The target is a response regulator from Bacillaceae, possibly a single domain of it: MKRILIIDDEPSICASLEFALEDEYEVESTTDPDQGVQLIKESHYHLCLLDLKIGNRDGLDVLQEIKQEKPGMIVIMITPTARLNRQ

The starting binder is a nanobody, numbered sequentially along its chain: QVQLQESGGGVVGPGGSLRLACAFSGRIDENLVDAWFRQTPGEERDFVAAIKLRKERTSYGDFVEGRFTITRDNAKNTVNLQMNFLKPEDTADYYCAAIVLDIGGLEFFYWGQGTQVTVSS

This is the structural model for those sequences.
Amino acid sequence: MKRILIIDDEPSICASLEFALEDEYEVESTTDPDQGVQLIKESHYHLCLLDLKIGNRDGLDVLQEIKQEKPGMIVIMITPTARLNRQ
Amino acid sequence: QVQLQESGGGVVGPGGSLRLACAFSGRIDENLVDAWFRQTPGEERDFVAAIKLRKERTSYGDFVEGRFTITRDNAKNTVNLQMNFLKPEDTADYYCAAIVLDIGGLEFFYWGQGTQVTVSS
Repeated sequence: MKRILIIDDEPSICASLEFALEDEYEVESTTDPDQGVQLIKESHYHLCLLDLKIGNRDGLDVLQEIKQEKPGMIVIMITPTARLNRQ
Repeated sequence: QVQLQESGGGVVGPGGSLRLACAFSGRIDENLVDAWFRQTPGEERDFVAAIKLRKERTSYGDFVEGRFTITRDNAKNTVNLQMNFLKPEDTADYYCAAIVLDIGGLEFFYWGQGTQVTVSS
């Protein structure tokens, strides 16, 4: 079974993705991008789902760190963008 | 592509009920997962409920405490969220989302526009 790591600072998004994927994949998630990068260094994942915005961090910076550690890692950027604060 | 449209929001007194619906159009994959989230301004999204469209499993956020029920209506191609015993803290914009597992393990979030639920005394 393929292993997926989810890096997203919203626990609710992590929960929904885990539910969606758990029948087909071994799924782990973290809300801490630094922990996410460390998990990638220490374990084998087939795929990483990475939020474009992780709190105040730019997801592209996290992507850069991941690619430096494992250049062949497949990373899919996600943007769970509902309109959240219309003004 | 999947398009989503929510309906059923409104104003209700405490202890009241509302039934939200999420209508799907476009390509419907049997592996599609419908999820409901809610949000108030300035706060993070809360996970409300999800259903796998094959109707094998449902999941609920802890705050639901058995008050909400998510079901699929195959005839209307909708997913419904029955909300009972509503409390003022349930006041929020409610969003329907679809999670589609594509070929290659990719997945997409498709979002509706949101529907407001207001619970006021």

Every structure and every effect on binding described here is a computational prediction, not a measurement.

## Trial 1: Glu107Gln

Glu107Gln, in the binder's CDR3, leaves computed binding about the same. The glutamate lies against the target's Leu17 and Leu49, whereas the glutamine meets the target's Ile78. Taking a charge away from hydrophobic neighbours is often helpful, but here framework Phe47 also loses its backbone hydrogen bond to the target's Ser12, which may offset any gain. The starting design remains the running best.

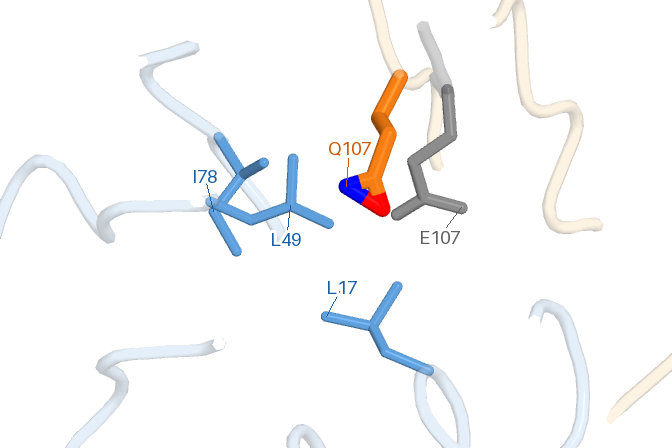
Glu107Gln is shown with the old side chain in gray, the new one in orange, and target residues Leu17, Leu49 and Ile78 in blue. Here and below, any dashes link polar atoms that lie close in one sampled model; the discussion ignores those that don't recur across predictions.

## Trial 2: Asp34Ala, Lys55Thr and Glu107Gln

Combining Glu107Gln with Asp34Ala in CDR1 and Lys55Thr in CDR2 is predicted to improve binding. Binder positions 34 and 55 have no consistent contact with the target before or after. Position 107 gives up the target's Leu17 and Leu49 without settling elsewhere, and CDR3's Leu101 gains a contact with the target's Ala20.

Each change removes a charge, but the contacts do little to explain the result, and no single change can take the credit. All three are carried forward in the new running best.

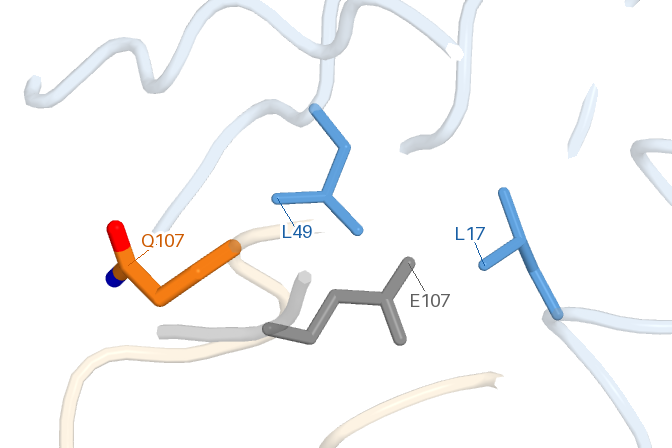
Glu107Gln is shown beside target residues Leu17 and Leu49.

## Trial 3: Lys52Glu

With Lys52Glu in CDR2, computed binding goes down sharply. The lysine rests against the target's Phe19, donates a hydrogen bond to that residue's backbone, and forms a salt bridge with the target's Asp23. The variant cannot be placed reliably on the target, so its contacts are unknown. A likely explanation is that glutamate cannot donate the hydrogen bond and would bring a negative charge up to Asp23. Lys52 stays.

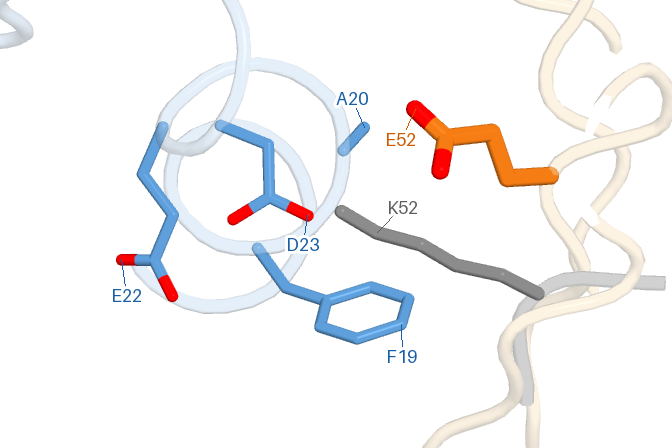
Lys52Glu is shown with target residues Phe19, Ala20, Glu22 and Asp23.

## Trial 4: Lys52Arg, Ile103Phe and Phe109Leu

Predicted affinity is far lower when Lys52Arg in CDR2 is joined by Ile103Phe and Phe109Leu in CDR3. In the running best, Lys52 engages the target's Phe19 and Asp23, Ile103 only grazes its Tyr25, and Phe109 sits among its Ile13, Leu17 and Pro80. No dependable arrangement emerges for the variant.

Each swap looks conservative, yet arginine has a broader tip than lysine, phenylalanine is bulkier than isoleucine, and leucine lacks the reach of an aromatic ring. Any of these could disturb the fit, and this trial cannot separate them. The set is dropped.

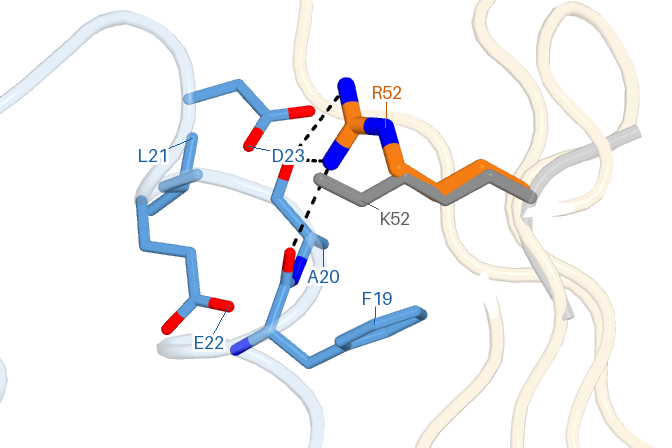
Lys52Arg is shown along the target stretch from Phe19 to Asp23.

## Trial 5: Ser59Trp, Ile99Leu and Leu106Val

Together, Ser59Trp in CDR2 and Ile99Leu and Leu106Val in CDR3 are expected to reduce affinity greatly. Beforehand, Ser59 meets the target's Phe19 and Ile99 its Ser16, while Leu106 skims a hydrophobic target surface made of Leu17, Leu21, Leu49, Ile76 and Ile78. Afterward, the binder's position is too uncertain to interpret. Tryptophan may be too large for the serine's place, or the reshaped CDR3 side chains may fit poorly, but the cause is not isolated. None of the changes is kept.

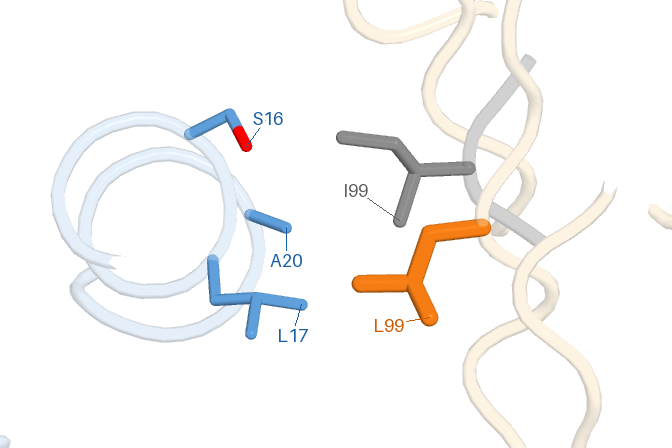
Ile99Leu is shown with target residues Ser16, Leu17 and Ala20.

## Trial 6: Lys52Leu

The modelled interaction gets weaker with Lys52Leu in CDR2. Leucine still lies against the target's Phe19, but it can make neither the hydrogen bond to that backbone nor the salt bridge with the target's Asp23. The backbone hydrogen bond from binder Phe47 to target Ser12 also disappears.

The loss is smaller than with glutamate in trial 3, which suggests that lysine does two jobs. Its carbon chain supplies a hydrophobic contact that leucine can imitate, and its charged tip supplies polar bonds that leucine cannot. The running best keeps Lys52.

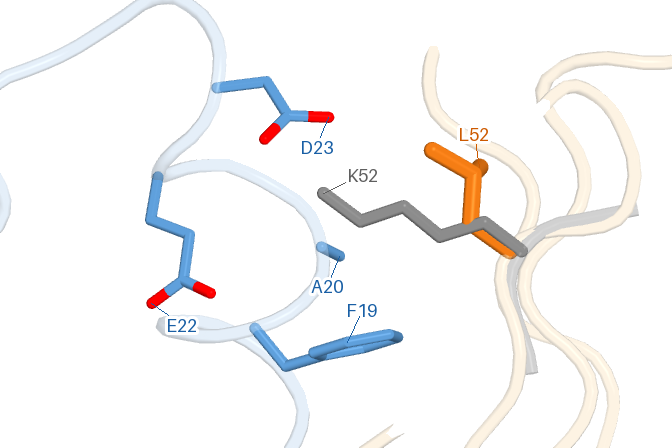
Lys52Leu is shown beside target residues Phe19, Ala20, Glu22 and Asp23.

## Trial 7: Leu106Gly

Leu106Gly in CDR3 makes computed binding go up. The leucine has only glancing contacts with the target's hydrophobic surface, and the glycine likewise just brushes the target's Ile76 and Met77. The gains appear at other binder positions: Phe108 now settles against the target's Leu49 and Ile76, and Lys52 adds a salt bridge with the target's Glu22.

Glycine frees space and allows backbone angles that other residues find difficult, so it plausibly lets the loop present Phe108 better. Removing a side chain can thus help through its neighbours. This design becomes the running best.

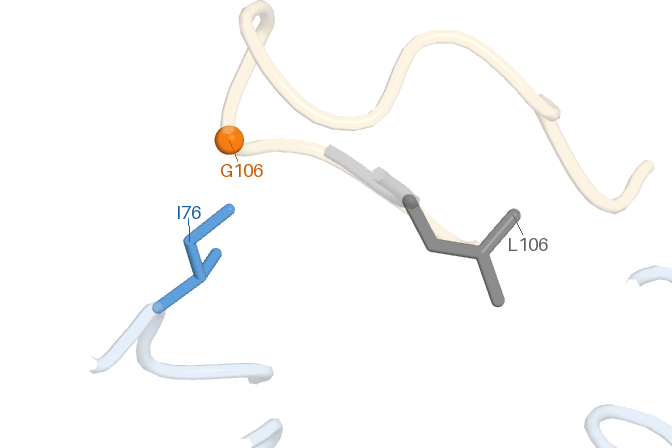
Leu106Gly is shown near target residue Ile76, with the old binder laid onto the new pose.

## Trial 8: Ile99Gly

Ile99Gly, also in CDR3, is predicted to impair binding severely. Isoleucine rests on Ser16 and Ala20, which lie one turn apart on the target's helix, and without it the binder finds no well-defined placement. Unlike Leu106, this side chain is properly seated on the target. Removing it probably leaves a gap and may also loosen the base of the loop. Ile99 is retained.

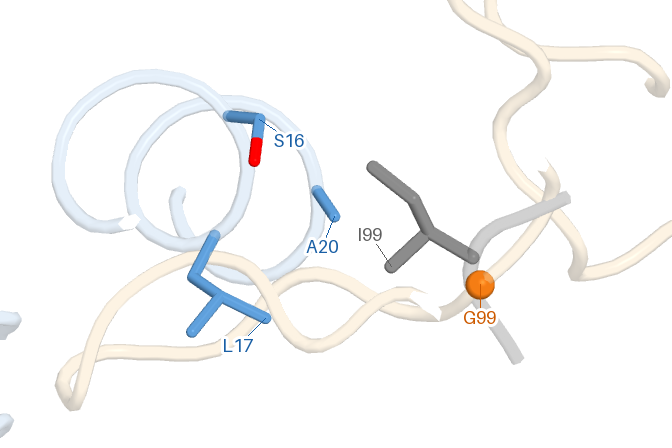
Ile99Gly is shown with target residues Ser16, Leu17 and Ala20, with the variant laid onto the earlier design's pose.

## Trial 9: Ser59Asn, Ile103Val and Gly106Tyr

The modelled interaction becomes much weaker with Ser59Asn in CDR2 plus Ile103Val and Gly106Tyr in CDR3. Asparagine preserves the serine's contact with the target's Phe19. The shorter valine loses the hold that Ile103 now has on the target's Tyr25 and Leu47, and tyrosine, despite its size, hardly reaches the target's Ile76. The whole binder shifts, and framework Trp111 parts from the target's Ala82.

Lost contact at 103 and renewed bulk at 106 are both plausible causes, though the change at 59 cannot be excluded. The running best is unchanged.

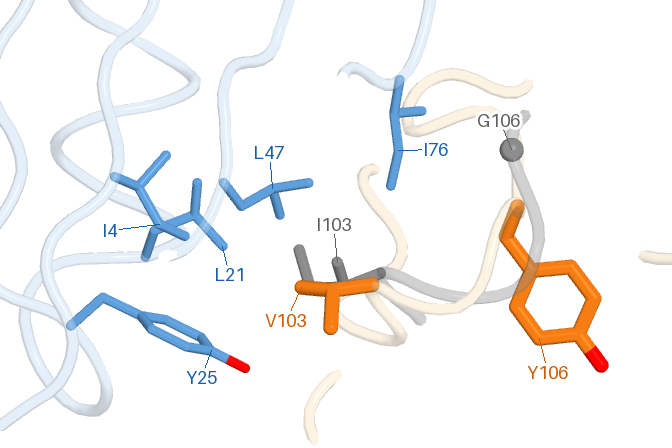
Ile103Val and Gly106Tyr are shown with target residues Ile4, Leu21, Tyr25, Leu47 and Ile76.

## Trial 10: Phe108Leu

Predicted affinity holds roughly steady with Phe108Leu in CDR3. The ring covers the target's Leu49, Ile76 and Ile78, while leucine keeps Ile78 and picks up the target's Leu17. Nearby, binder Leu101 trades the target's Ala20 for its Tyr25 and Leu47. Hydrophobic contacts depend less on direction than hydrogen bonds do, which may be why the loop can redistribute them at little cost. With no clear gain, Phe108 stays.

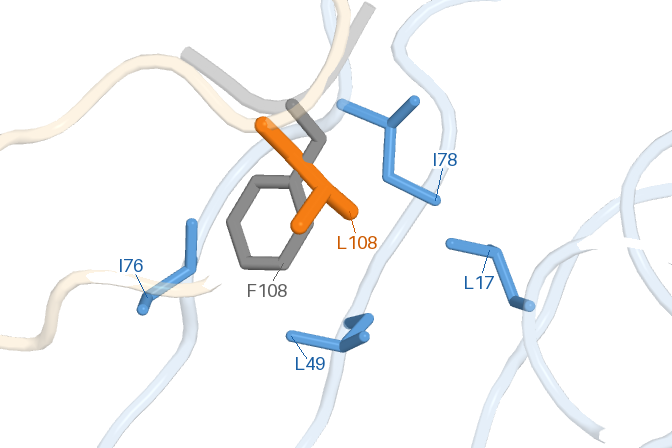
Phe108Leu is shown among target residues Leu17, Leu49, Ile76 and Ile78.

## Trial 11: Ile103Phe

On its own, Ile103Phe in CDR3 is expected to enhance affinity. Isoleucine touches the target's Tyr25 and Leu47, whereas phenylalanine spans Leu47 and Ile76, both on target strands. The larger ring seems to cover this hydrophobic surface better, even though binder Phe47 loses its backbone hydrogen bond to target Ser12.

The same change is part of trial 4, so the loss there probably comes from its companions or from the different loop, which still had Leu106. Phe103 joins the running best.

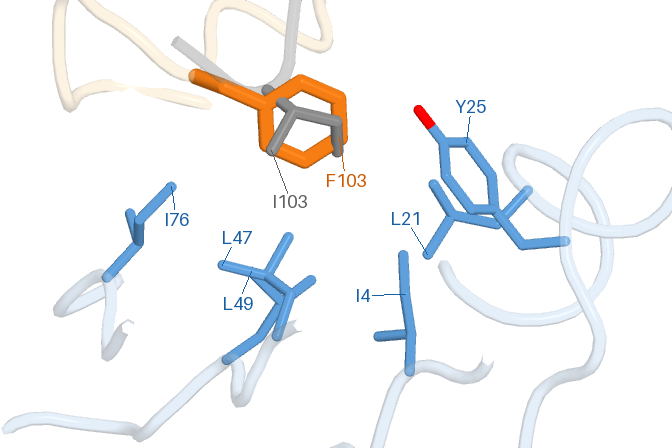
Ile103Phe is shown with target residues Ile4, Leu21, Tyr25, Leu47, Leu49 and Ile76.

## Trial 12: Phe109Ile

Computed binding drops steeply with Phe109Ile in CDR3. Phenylalanine bridges Ile13 and Leu17 on the target's helix and Pro80 in a target loop. Isoleucine reaches only Ile13, and neighbouring binder residue Phe108 loses the target's Ile78. Both side chains are hydrophobic, so the ring's length and flat shape appear to be what matters. This also makes Phe109Leu a suspect in trial 4, without proving it. Phe109 is kept.

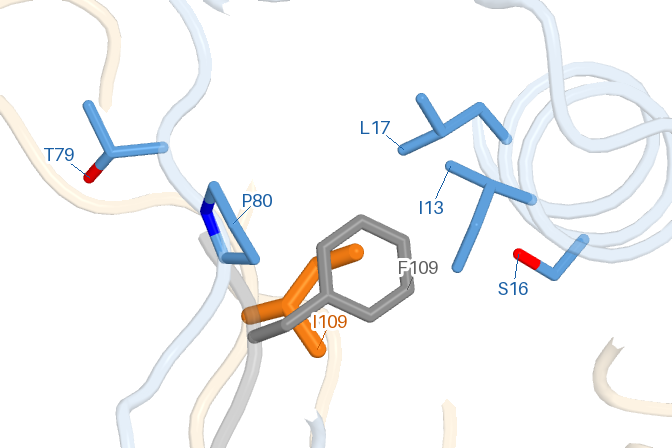
Phe109Ile is shown with target residues Ile13, Ser16, Leu17, Thr79 and Pro80.

## Trial 13: Thr58Asn

Thr58Asn in CDR2 has no clear effect on predicted affinity. Threonine and asparagine each make only marginal contact with the target's Phe19. Exchanging small polar residues at the rim of the interface apparently offers little to gain or lose, and the running best retains Thr58.

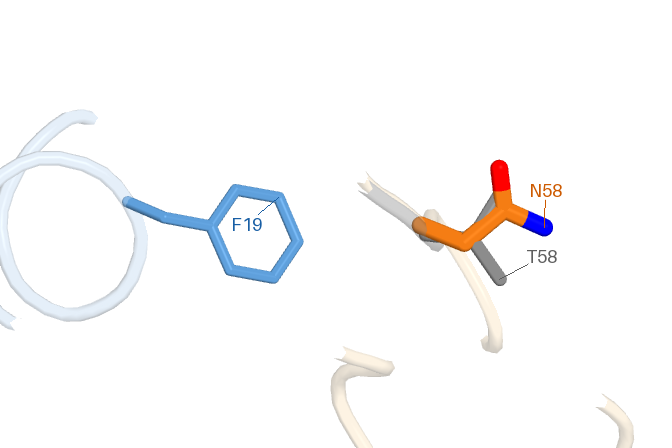
Thr58Asn is shown beside target residue Phe19.

## Trial 14: Leu101Trp

Leu101Trp in CDR3 lowers predicted affinity. Tryptophan meets the same target residues as leucine, Ala20 and Leu21, so its extra bulk finds no new partner. Elsewhere, binder Phe47 regains its backbone hydrogen bond to target Ser12, and binder Ile99 regains target Ala20. These contacts do not explain the loss, although so large a ring may sit awkwardly against the helix. The change is discarded.

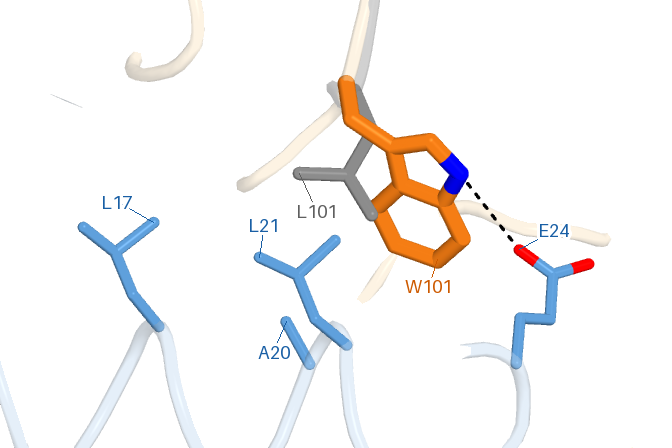
Leu101Trp is shown with target residues Leu17, Ala20, Leu21 and Glu24.

## Trial 15: Leu101Ile

With Leu101Ile, the modelled interaction is about as strong as before. Isoleucine matches leucine in size and keeps the contacts with the target's Ala20 and Leu21. Read alongside trial 14, this suggests that the position suits a medium-sized aliphatic residue and is fairly indifferent to its branching. Leu101 remains in the running best.

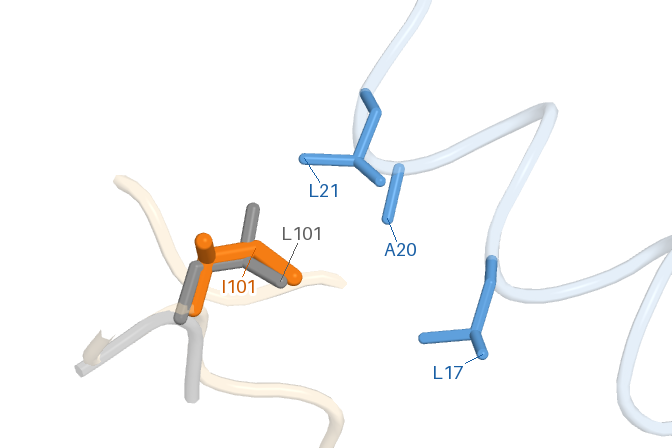
Leu101Ile is shown against target residues Leu17, Ala20 and Leu21.

## Trial 16: Phe108His

Phe108His in CDR3 leaves computed binding essentially level. The smaller, more polar histidine keeps the target's Ile78 but lets go of its Leu49 and Ile76. Other binder residues adjust: Lys52 reaches the target's Ala20, Leu101 moves from that residue to the target's Leu17, and Phe103 adds the target's Ile4. As in trial 10, new contacts nearby may make up for those lost. The change is not carried forward.

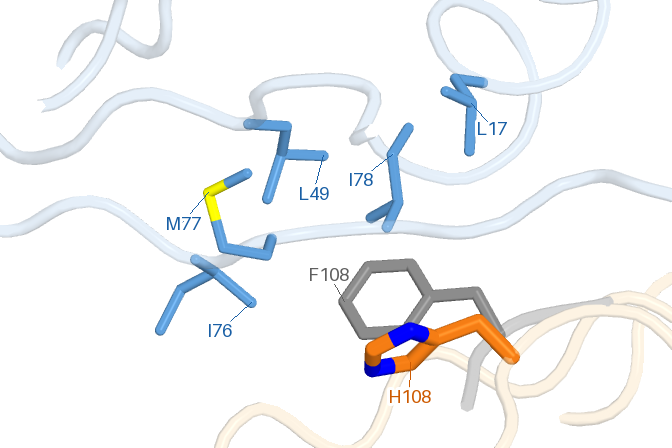
Phe108His is shown with target residues Leu17, Leu49, Ile76, Met77 and Ile78.

## The resulting design

The best design overall is the one from trial 11: QVQLQESGGGVVGPGGSLRLACAFSGRIDENLVAAWFRQTPGEERDFVAAIKLRTERTSYGDFVEGRFTITRDNAKNTVNLQMNFLKPEDTADYYCAAIVLDFGGGQFFYWGQGTQVTVSS

It carries Asp34Ala, Lys55Thr, Ile103Phe, Leu106Gly and Glu107Gln. Its predicted affinity is far higher than that of the starting design, and its interface is modelled with confidence.

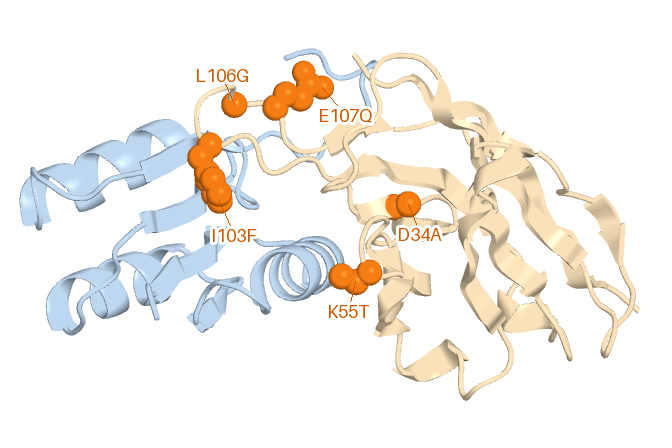
The whole final complex is shown with the target in pale blue, the binder in pale orange, and the side chains that differ from the start as orange spheres.

## What this target wants from a binder

The predictions favor a binder that covers the target's helix and adjoining strands with well-fitted hydrophobic side chains. In CDR3, that means phenylalanine at 109 for the target's Ile13, Leu17 and Pro80, and at 103 for its Leu47 and Ile76. It also means isoleucine at 99 against the target's Ser16, and leucine or isoleucine at 101 against its Ala20 and Leu21. Glycine is favored at binder position 106, apparently because it helps the loop settle, while 108 accepts phenylalanine, leucine or histidine.

At the acidic end of the helix, the predictions favor lysine at binder position 52, bonded to the target's Asp23 and the backbone of its Phe19. Other modelled contacts are untested by any change. Binder Arg57 pairs with the target's Glu22 and Asp23, and framework Arg45 with its Glu10. Binder Val33 and Ala50 flank the target's Phe19, framework Phe37 and Phe47 cover the helix around Ser12 and Ser16, and framework Trp111 lies on the target's Ile13 and its loop from Pro80 to Ala82.

The predictions argue against an acidic or purely hydrophobic residue at binder position 52, glycine at 99, tryptophan at 101, and a smaller aliphatic residue in place of the ring at 109.